How does an antibody grip a surface where charged and polar side chains sit beside small greasy patches? This site, on a DUF2922 domain-containing protein from Jeotgalicoccus, presents asparagine, glutamine, glutamate, lysine and arginine in a row, with isoleucine and valine nearby. Covering polar groups strips away their water, a cost the binder must repay.

Target: MEEKLVMVFITNQEKRYTLTINNPKEGLTAAEVEAEAARLIAENVLRPSQGIPVSLYSAKIVNTSTEVLK

Starting antibody Fv: VH: EVQLVESGGGVVQPGRSLRLSCAASGFTFSDHFMHWVRQAPGKGPEWVAVIYTDPTNSHSADSVKGRFTISRDNSFNTLYLQMNSLGPEDTAVYYCARTQIFERGDGSVATFAFWGQGTLVTVSS VL: QSVLTQPPSVSGAPGQRVTISCTGSSSNIGAGSEVHWYQQLPGRAPKLLIFDNNERLSGVPDRFSGSKSGTSASLAITGLQTEDEAYYYCQSYDKSLNVFVFGGGTKVTVL

A model of the two together, with the target as the first chain:
């Protein structure tokens, strides 16, 4: 099973920017994800073409499983 | 129905201060970026400032930086603009504005879809 | 002076077509920033008409249309009606200044 943390930010241009983290820590809580997003915003290092991320809009864990039949 | 109602405008002398308020209703205030946009007589609008969903995070136009402070009280659904060291160039109708994000096939777009009726600030000697 | 440049006025008779230009620069419209259009009636706040260059807001008549090319944008009003007499503003985002920018406005007069 592969897990991805998908975070959607709103930028200073008020555009959406999606950051995906592969294989995040197990048992992540909403509070921990919000704290990580706040750290990324405060560090001000992300420079997507959509603009500078200024808030977290949403976050989710996406689980993908592959069943090999042959 | 989204409603934005500005108050606190008036006539003040140059160098004085004024505090504007904007009462918001009809939406979850704390989930939205909030803006001040002003319009001098006979001119186009000028964006003044934004405050993000985190009230400690804001940005303002260079023309007002250091003089104006945008703030919000999410408990009372109220946006504020503290205006210090006012000059004649600050004479305008001040609008409280909220953006709407529209989903597009190639991303999202935000526009100023909601405006109050404005409050007039006149800086005059 | 406004970052986006519009003609101060345009006029037309009922039923005619008018266009309103909005000229920006390489740091805003020319950098790919979207253009939005607002109508402002006397004593009222601006009202969104067109977003994302050419998308009409729900309830806006199809005689309003927008386009964008290079560093400029245009709003066209076909079949001009007396209620279309108003001020019209373009708006975009300037990626160099990191601010929202507006045009100075165009008064549409219906003759």
């Amino acid at each position: 099973m592969e897990e991805k943390l998908v975070m959607v930010f709103i930028t200073n241009q008020e555009k959406r920017y999606t950051l995906t983290i592969n294989n995040p820590k197990e048992g992540l809580t909403a509070a921990e994800v919000e704290a990580e997003a706040a750290r990324l915003i405060a560090e001000n290092v992300l420079r997507p073409s959509q603009g500078i991320p200024v808030s977290l809009y949403s976050a989710k864990i996406v689980n993908t499983s592959t069943e090999v039949l042959k | 129905e989204v409603q934005l109602v500005e108050s606190g405008g008036g006539v003040v002398q140059p160098g004085r201060s004024l505090r504007l308020s904007c009462a918001a209703s009809g939406f979850t205030f704390s989930d939205h970026f909030m803006h001040w946009v002003r319009q001098a007589p006979g001119k186009g609008p000028e964006w003044v400032a934004v405050i993000y969903t985190d009230p400690t995070n804001s940005h303002s136009a260079d023309s007002v930086k250091g003089r104006f402070t945008i703030s919000r009280d999410n408990s009372f659904n109220t946006l504020y603009l503290q205006m210090n060291s006012l000059g004649p160039e600050d004479t305008a109708v001040y609008y409280c504005a909220r953006t709407q994000i529209f989903e597009r096939g190639d991303g999202s777009v935000a526009t100023f879809a909601f405006w109050g009726q404005g409050t007039l600030v006149t800086v005059s000697s | 002076q406004s970052v986006l440049t519009q003609p101060p006025s345009v006029s037309g008779a009922p039923g005619q077509r008018v266009t309103i230009s909005c000229t920006g620069s390489s740091s805003n419209i020319g950098a790919g920033s979207e253009v939005h259009w607002y109508q402002q009636l006397p004593g009222r706040a601006p009202k969104l008409l067109i977003f994302d260059n050419n998308e009409r807001l729900s309830g806006v008549p199809d005689r309003f249309s927008g386009s964008k090319s290079g560093t400029s944008a245009s709003l066209a009003i076909t079949g001009l009606q007396t209620e279309d007499e108003a001020y019209y503003y373009c708006q975009s985002y300037d990626k160099s200044l990191n601010v929202f920018v507006f045009g100075g406005g165009t008064k549409v007069t219906v003759l």

Every structure and binding outcome here is computed, and nothing is measured. Numbering runs sequentially along each chain, without an antibody scheme. Binder residues carry VH or VL; all others belong to the target.

## Mutant 1

Q: VH Ser108 lies against Arg16 and hydrogen-bonds to its backbone, while VL Asn98 grazes Asn12. What happens to binding in the VH S108T/VL N98Q mutant?

A: It is predicted to go up, and both edits enter the running best. VH Thr108 keeps the serine's contacts, and VL Gln98 hydrogen-bonds to Asn12. Glutamine's extra reach may help, as may threonine's stiffer, branched shape, but their contributions cannot be separated.

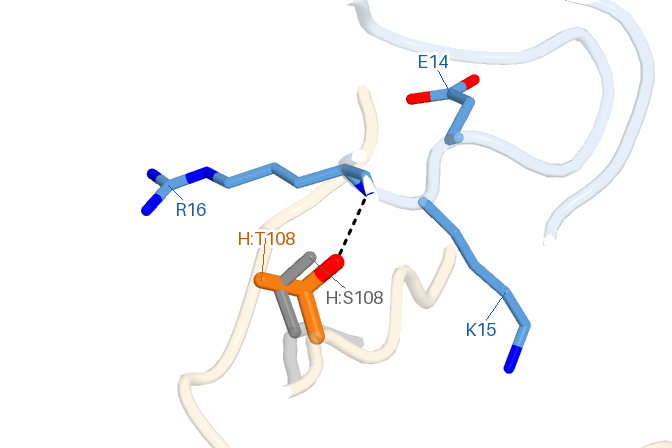
VH S108T, with the old side chain gray, the new one orange, and target Glu14, Lys15 and Arg16 blue. The close-ups each come from a single predicted structure, whose polar contacts are dashed; some don't hold up in repeat predictions, and the text doesn't count them.

## Mutant 2

Q: VH Tyr52 rests on Val54, and VH Thr108 holds the Arg16 backbone. Is VH Y52M/T108S worth pursuing for binding?

A: No, it is predicted to bind far worse. Methionine still meets Val54, but serine loses the hydrogen bond and only brushes Glu14, Lys15 and Arg16. Serine makes that bond in the starting design, so the reversion alone is an incomplete explanation.

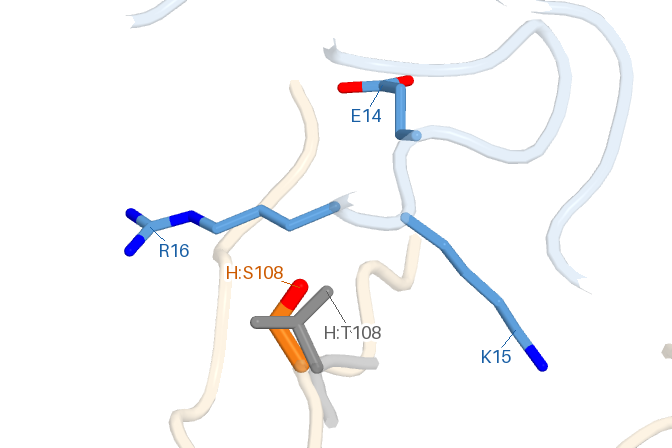
VH T108S beside target Glu14, Lys15 and Arg16.

## Mutant 3

Q: VH Phe33 nestles among Ile10, Glu14, Val54 and Ser55. What is the expected binding outcome of VH F33Y relative to the running best?

A: Likely much impaired. The mutant cannot be placed reliably on the target, so its contacts are unknown. The added hydroxyl may be hard to accommodate in such close surroundings.

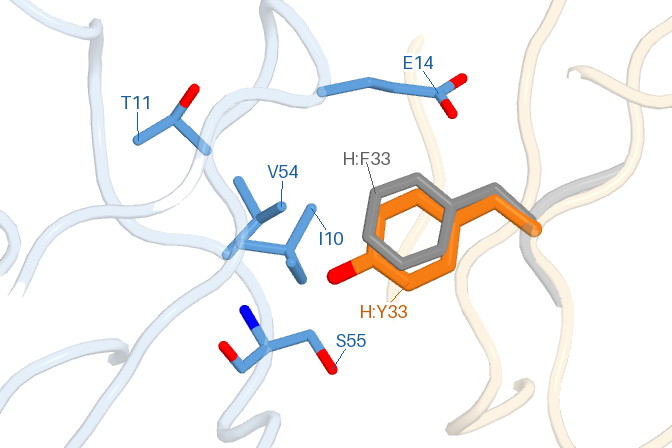
VH F33Y laid onto the running best's pose, with target Ile10, Glu14, Val54 and Ser55.

## Mutant 4

Q: VL Tyr93 leans on Gln13. With VL Y93L, would the binder hold the target more firmly?

A: No, far less firmly, by prediction. Leucine still touches Gln13, while VH Thr108 trades its bond to the Arg16 backbone for one from its own backbone to Lys15. A branched side chain probably replaces a flat ring poorly here.

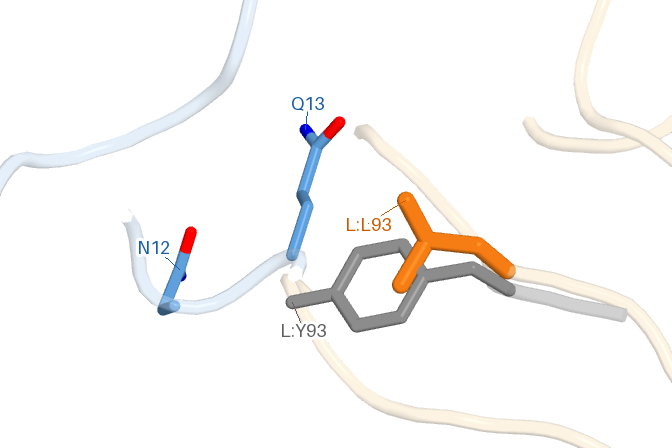
VL Y93L near target Asn12 and Gln13.

## Mutant 5

Q: VH Phe33 covers the patch around Ile10 and Val54, and VL Tyr93 meets Gln13. What happens to binding with VH F33Y/VL Y93W?

A: It is expected to go down. The new tyrosine contacts Ile10, Glu14 and Val54 and hydrogen-bonds to Ser55 and the Ile10 backbone, while tryptophan spans Asn12 and Gln13. The setback is smaller than with VH F33Y alone, but the new bonds may not repay the cost of burying a hydroxyl.

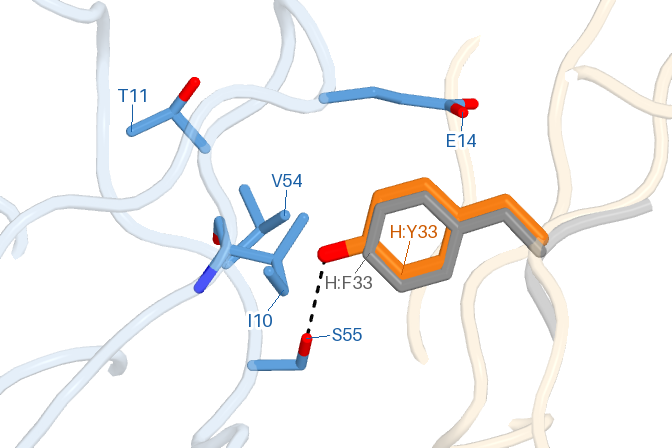
VH F33Y among target Ile10, Glu14, Val54 and Ser55.

## Mutant 6

Q: VL Glu55, in CDR-L2, makes no lasting contact with the target. Is the charge reversal VL E55K worth pursuing?

A: Not for binding, which is predicted to be about unchanged, so the edit is left behind. Lysine finds no partner either. VH Arg104 comes near the like-charged Lys15, with no evident net penalty.

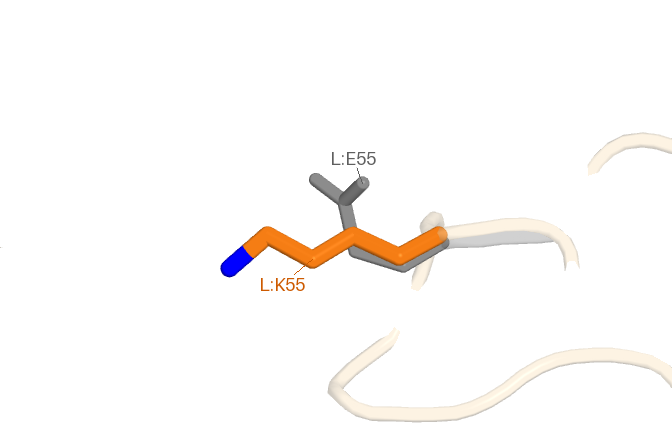
VL E55K, with no target residue close enough to draw.

## Mutant 7

Q: VH Phe33 touches Ile10, Glu14, Val54 and Ser55, while VL Phe100 now only skims Asn12 and Glu14. What is the expected binding outcome of VH F33M/VL F100S?

A: Likely impaired relative to the running best. Methionine retains only Glu14, and serine has no stable contact. The bonds from VH His35 to Glu14 and VH Thr108 to the Arg16 backbone vanish. New contacts, including a VH Thr108 bond to the Glu14 backbone, apparently cannot make up for removing two rings.

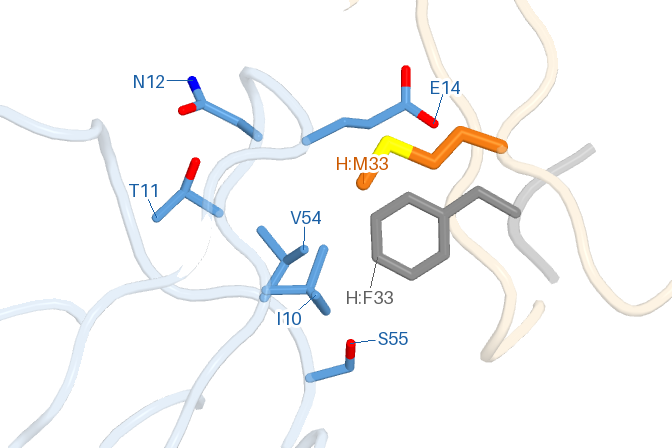
VH F33M with target Ile10, Glu14, Val54 and Ser55.

## Mutant 8

Q: In CDR-H2, VH Tyr52 sits against Val54 and VH Thr53 just reaches Ser55. Would VH Y52M/T53I hold the target more firmly?

A: No, the modelled grip is far weaker. Methionine contacts Asn12 and Val54, and isoleucine grazes Ile10. Meanwhile VH Phe33 leaves Ser55, and VH Asn57 loses its hydrogen bond to the Val54 backbone, suggesting that the pair unsettles this loop's fit.

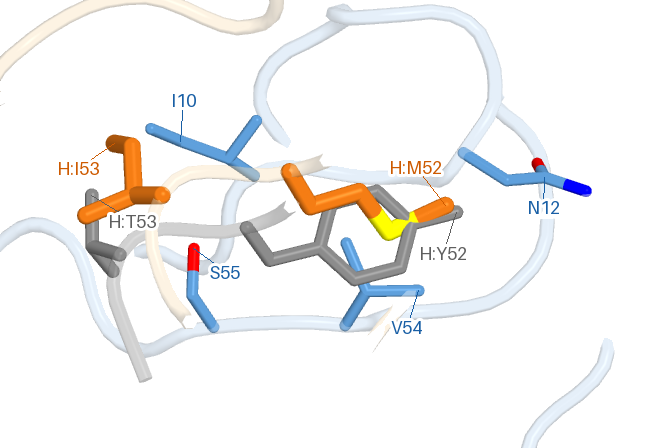
VH Y52M/T53I near target Ile10, Asn12, Val54 and Ser55.

## Mutant 9

Q: VL Glu34 forms a salt bridge with Lys15, and VL Tyr93 lies on Gln13. What happens to binding with VL E34G/Y93H?

A: It is predicted to fall sharply. Histidine stays on Gln13, but glycine offers Lys15 nothing, and the binder shifts on the target. Losing a charged anchor is a plausible cause, though the smaller, more polar ring may share the blame.

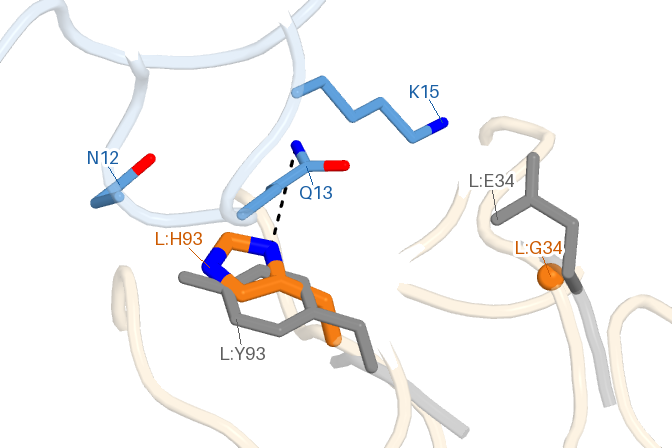
VL E34G/Y93H beside target Asn12, Gln13 and Lys15.

## Mutant 10

Q: VL Glu34 pairs with Lys15, and VL Phe100 lightly touches Asn12 and Glu14. Is VL E34D/F100S worth pursuing for binding?

A: No, its computed binding is worse. Aspartate keeps the charge but, being shorter, scarcely reaches Lys15, and serine loses touch with the target. VH His35 and VH Thr108 lose the same bonds as in mutant 7. Both mutants contain VL F100S, hinting that this ring supports its neighbours.

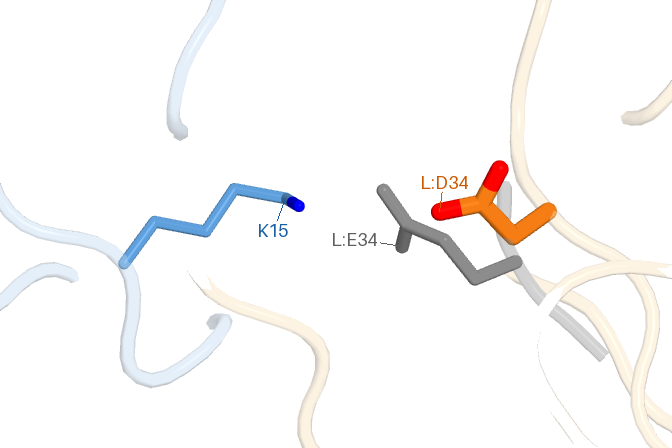
VL E34D beside target Lys15.

## Mutant 11

Q: VH Tyr52 contacts Val54, and VL Tyr93 contacts Gln13. What is the expected binding outcome of VH Y52M/VL Y93F?

A: Likely comparable to the running best, which stays in place. Methionine keeps Val54, and phenylalanine covers Asn12 and Gln13. VL Gln98 also reaches Ile52, and VL Phe100 reaches Gln13. The edits could each be neutral, or they could cancel.

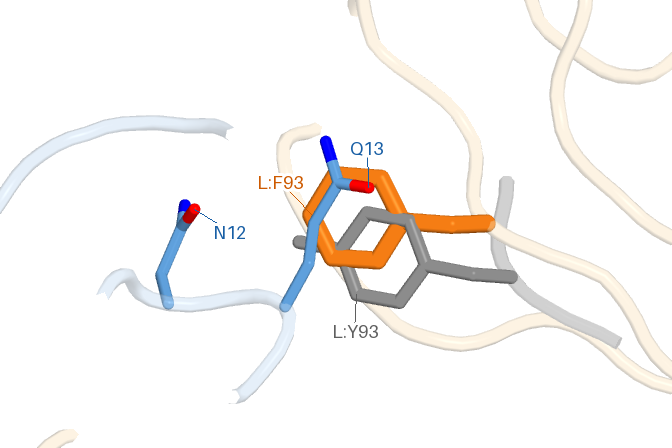
VL Y93F with target Asn12 and Gln13.

## Mutant 12

Q: VH Phe33 bridges Ile10, Glu14, Val54 and Ser55, and VH Ala110 abuts Glu14. Would VH F33L/A110S hold the target more firmly?

A: No, less firmly, according to the prediction. Leucine keeps Ile10 and Glu14 but misses Val54 and Ser55, while serine simply rests on Glu14. VL Tyr93 gains contact with Asn12, but VL Gln98 loses its bond there. Leucine's poorer coverage may be responsible, though the pair does not isolate it.

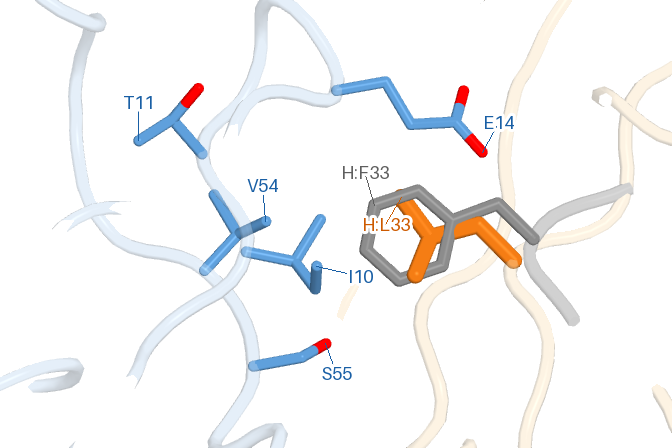
VH F33L among target Ile10, Glu14, Val54 and Ser55.

## Mutant 13

Q: VL Tyr93, in CDR-L3, presses on Gln13. What happens to binding with VL Y93F alone?

A: It is predicted to go up, and the edit joins the running best. Phenylalanine contacts Asn12 as well as Gln13, and VL Gln98 gains Ile52. Shedding the hydroxyl probably lets the ring settle better. This also suggests that VH Y52M cancels the benefit in mutant 11.

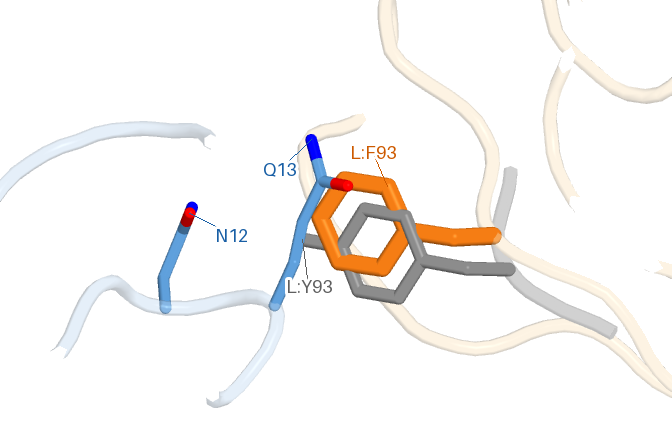
VL Y93F beside target Asn12 and Gln13.

## Mutant 14

Q: In CDR-H3, VH Thr99 and VH Ala110 both lie against Glu14, and the threonine hydrogen-bonds to it. Is VH T99M/A110S worth pursuing for binding?

A: Yes, it is predicted to bind better, and both edits are carried forward. Both new residues touch Glu14. Methionine gives up the threonine's hydrogen bond, while serine adds one to the Glu14 backbone. That bond is absent in mutant 12, so the serine's value may depend on its surroundings.

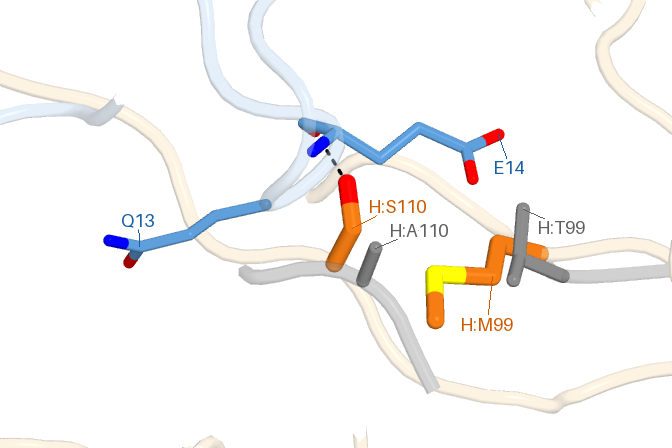
VH T99M/A110S near target Gln13 and Glu14.

## Mutant 15

Q: VH Asn57 hydrogen-bonds to the Val54 backbone, while VH Gln100 has no consistent target partner. What is the expected binding outcome of VH N57R/Q100K?

A: Likely comparable to the running best, and neither edit is kept. Arginine bonds to the same backbone, and lysine stays unengaged. The added positive charges seem to find nothing to pair with.

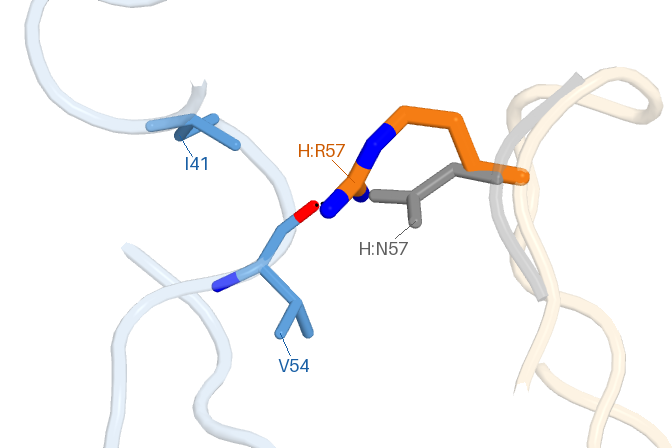
VH N57R with target Ile41 and Val54.

## Mutant 16

Q: VL Phe93 rests on Gln13 in the running best. Would VL F93Q hold the target more firmly?

A: No, it is expected to hold less firmly. Glutamine still touches Gln13, so the contacts alone do not explain the loss. A flexible, polar side chain presumably offers a poorer surface than a rigid ring.

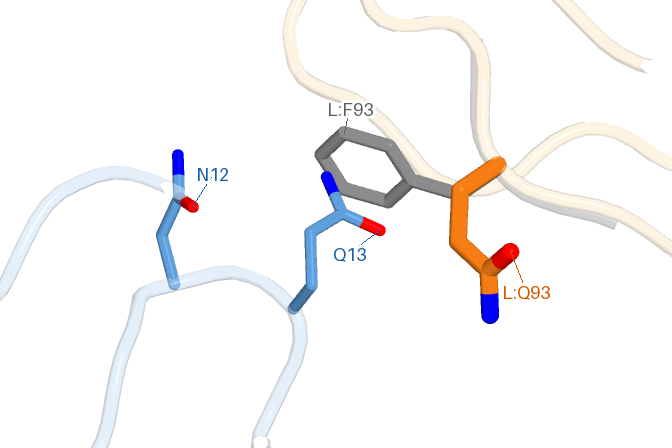
VL F93Q beside target Asn12 and Gln13.

## What this target wants

The overall best is mutant 14, which carries VH T99M/S108T/A110S and VL Y93F/N98Q. It has a confidently modelled interface and is predicted to bind far better than the starting design.

Final design: VH: EVQLVESGGGVVQPGRSLRLSCAASGFTFSDHFMHWVRQAPGKGPEWVAVIYTDPTNSHSADSVKGRFTISRDNSFNTLYLQMNSLGPEDTAVYYCARMQIFERGDGTVSTFAFWGQGTLVTVSS VL: QSVLTQPPSVSGAPGQRVTISCTGSSSNIGAGSEVHWYQQLPGRAPKLLIFDNNERLSGVPDRFSGSKSGTSASLAITGLQTEDEAYYYCQSFDKSLQVFVFGGGTKVTVL

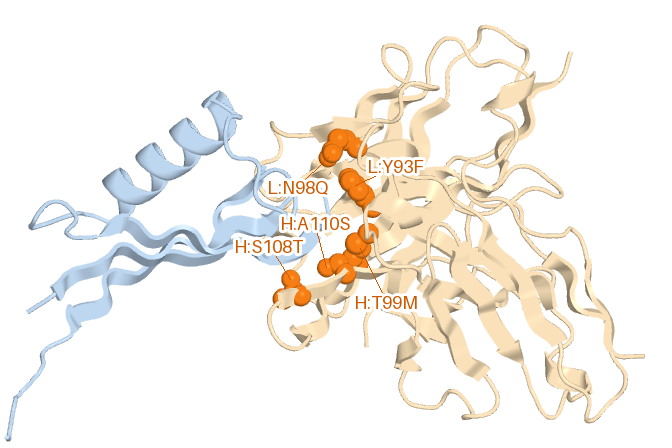
The final complex, with the target pale blue, the binder pale orange and the changed side chains as orange spheres.

The predictions favor phenylalanine at VH 33, over Ile10, Glu14, Val54 and Ser55, and at VL 93, against Gln13. They also favor keeping VH Tyr52 and VL Phe100, though that evidence comes from paired edits.

Around these rings, the preferred polar groups are those that reach a partner: VL Glu34 for Lys15, VH Glu103 for Arg16, VH His35 for Glu14 and VL Gln98 for Asn12. VH Thr53 bonds to Ser55, while VH Asn57, VH Thr108 and VH Ser110 bond to the target backbone, and VH Met99 packs against Glu14. VH His35 and VH Glu103 are never edited, so their case rests on contacts alone.

The predictions argue against tyrosine or non-aromatic residues at VH 33, leucine or glutamine at VL 93, and combinations that shorten VL Glu34. Added positive charge without a partner brings no predicted gain.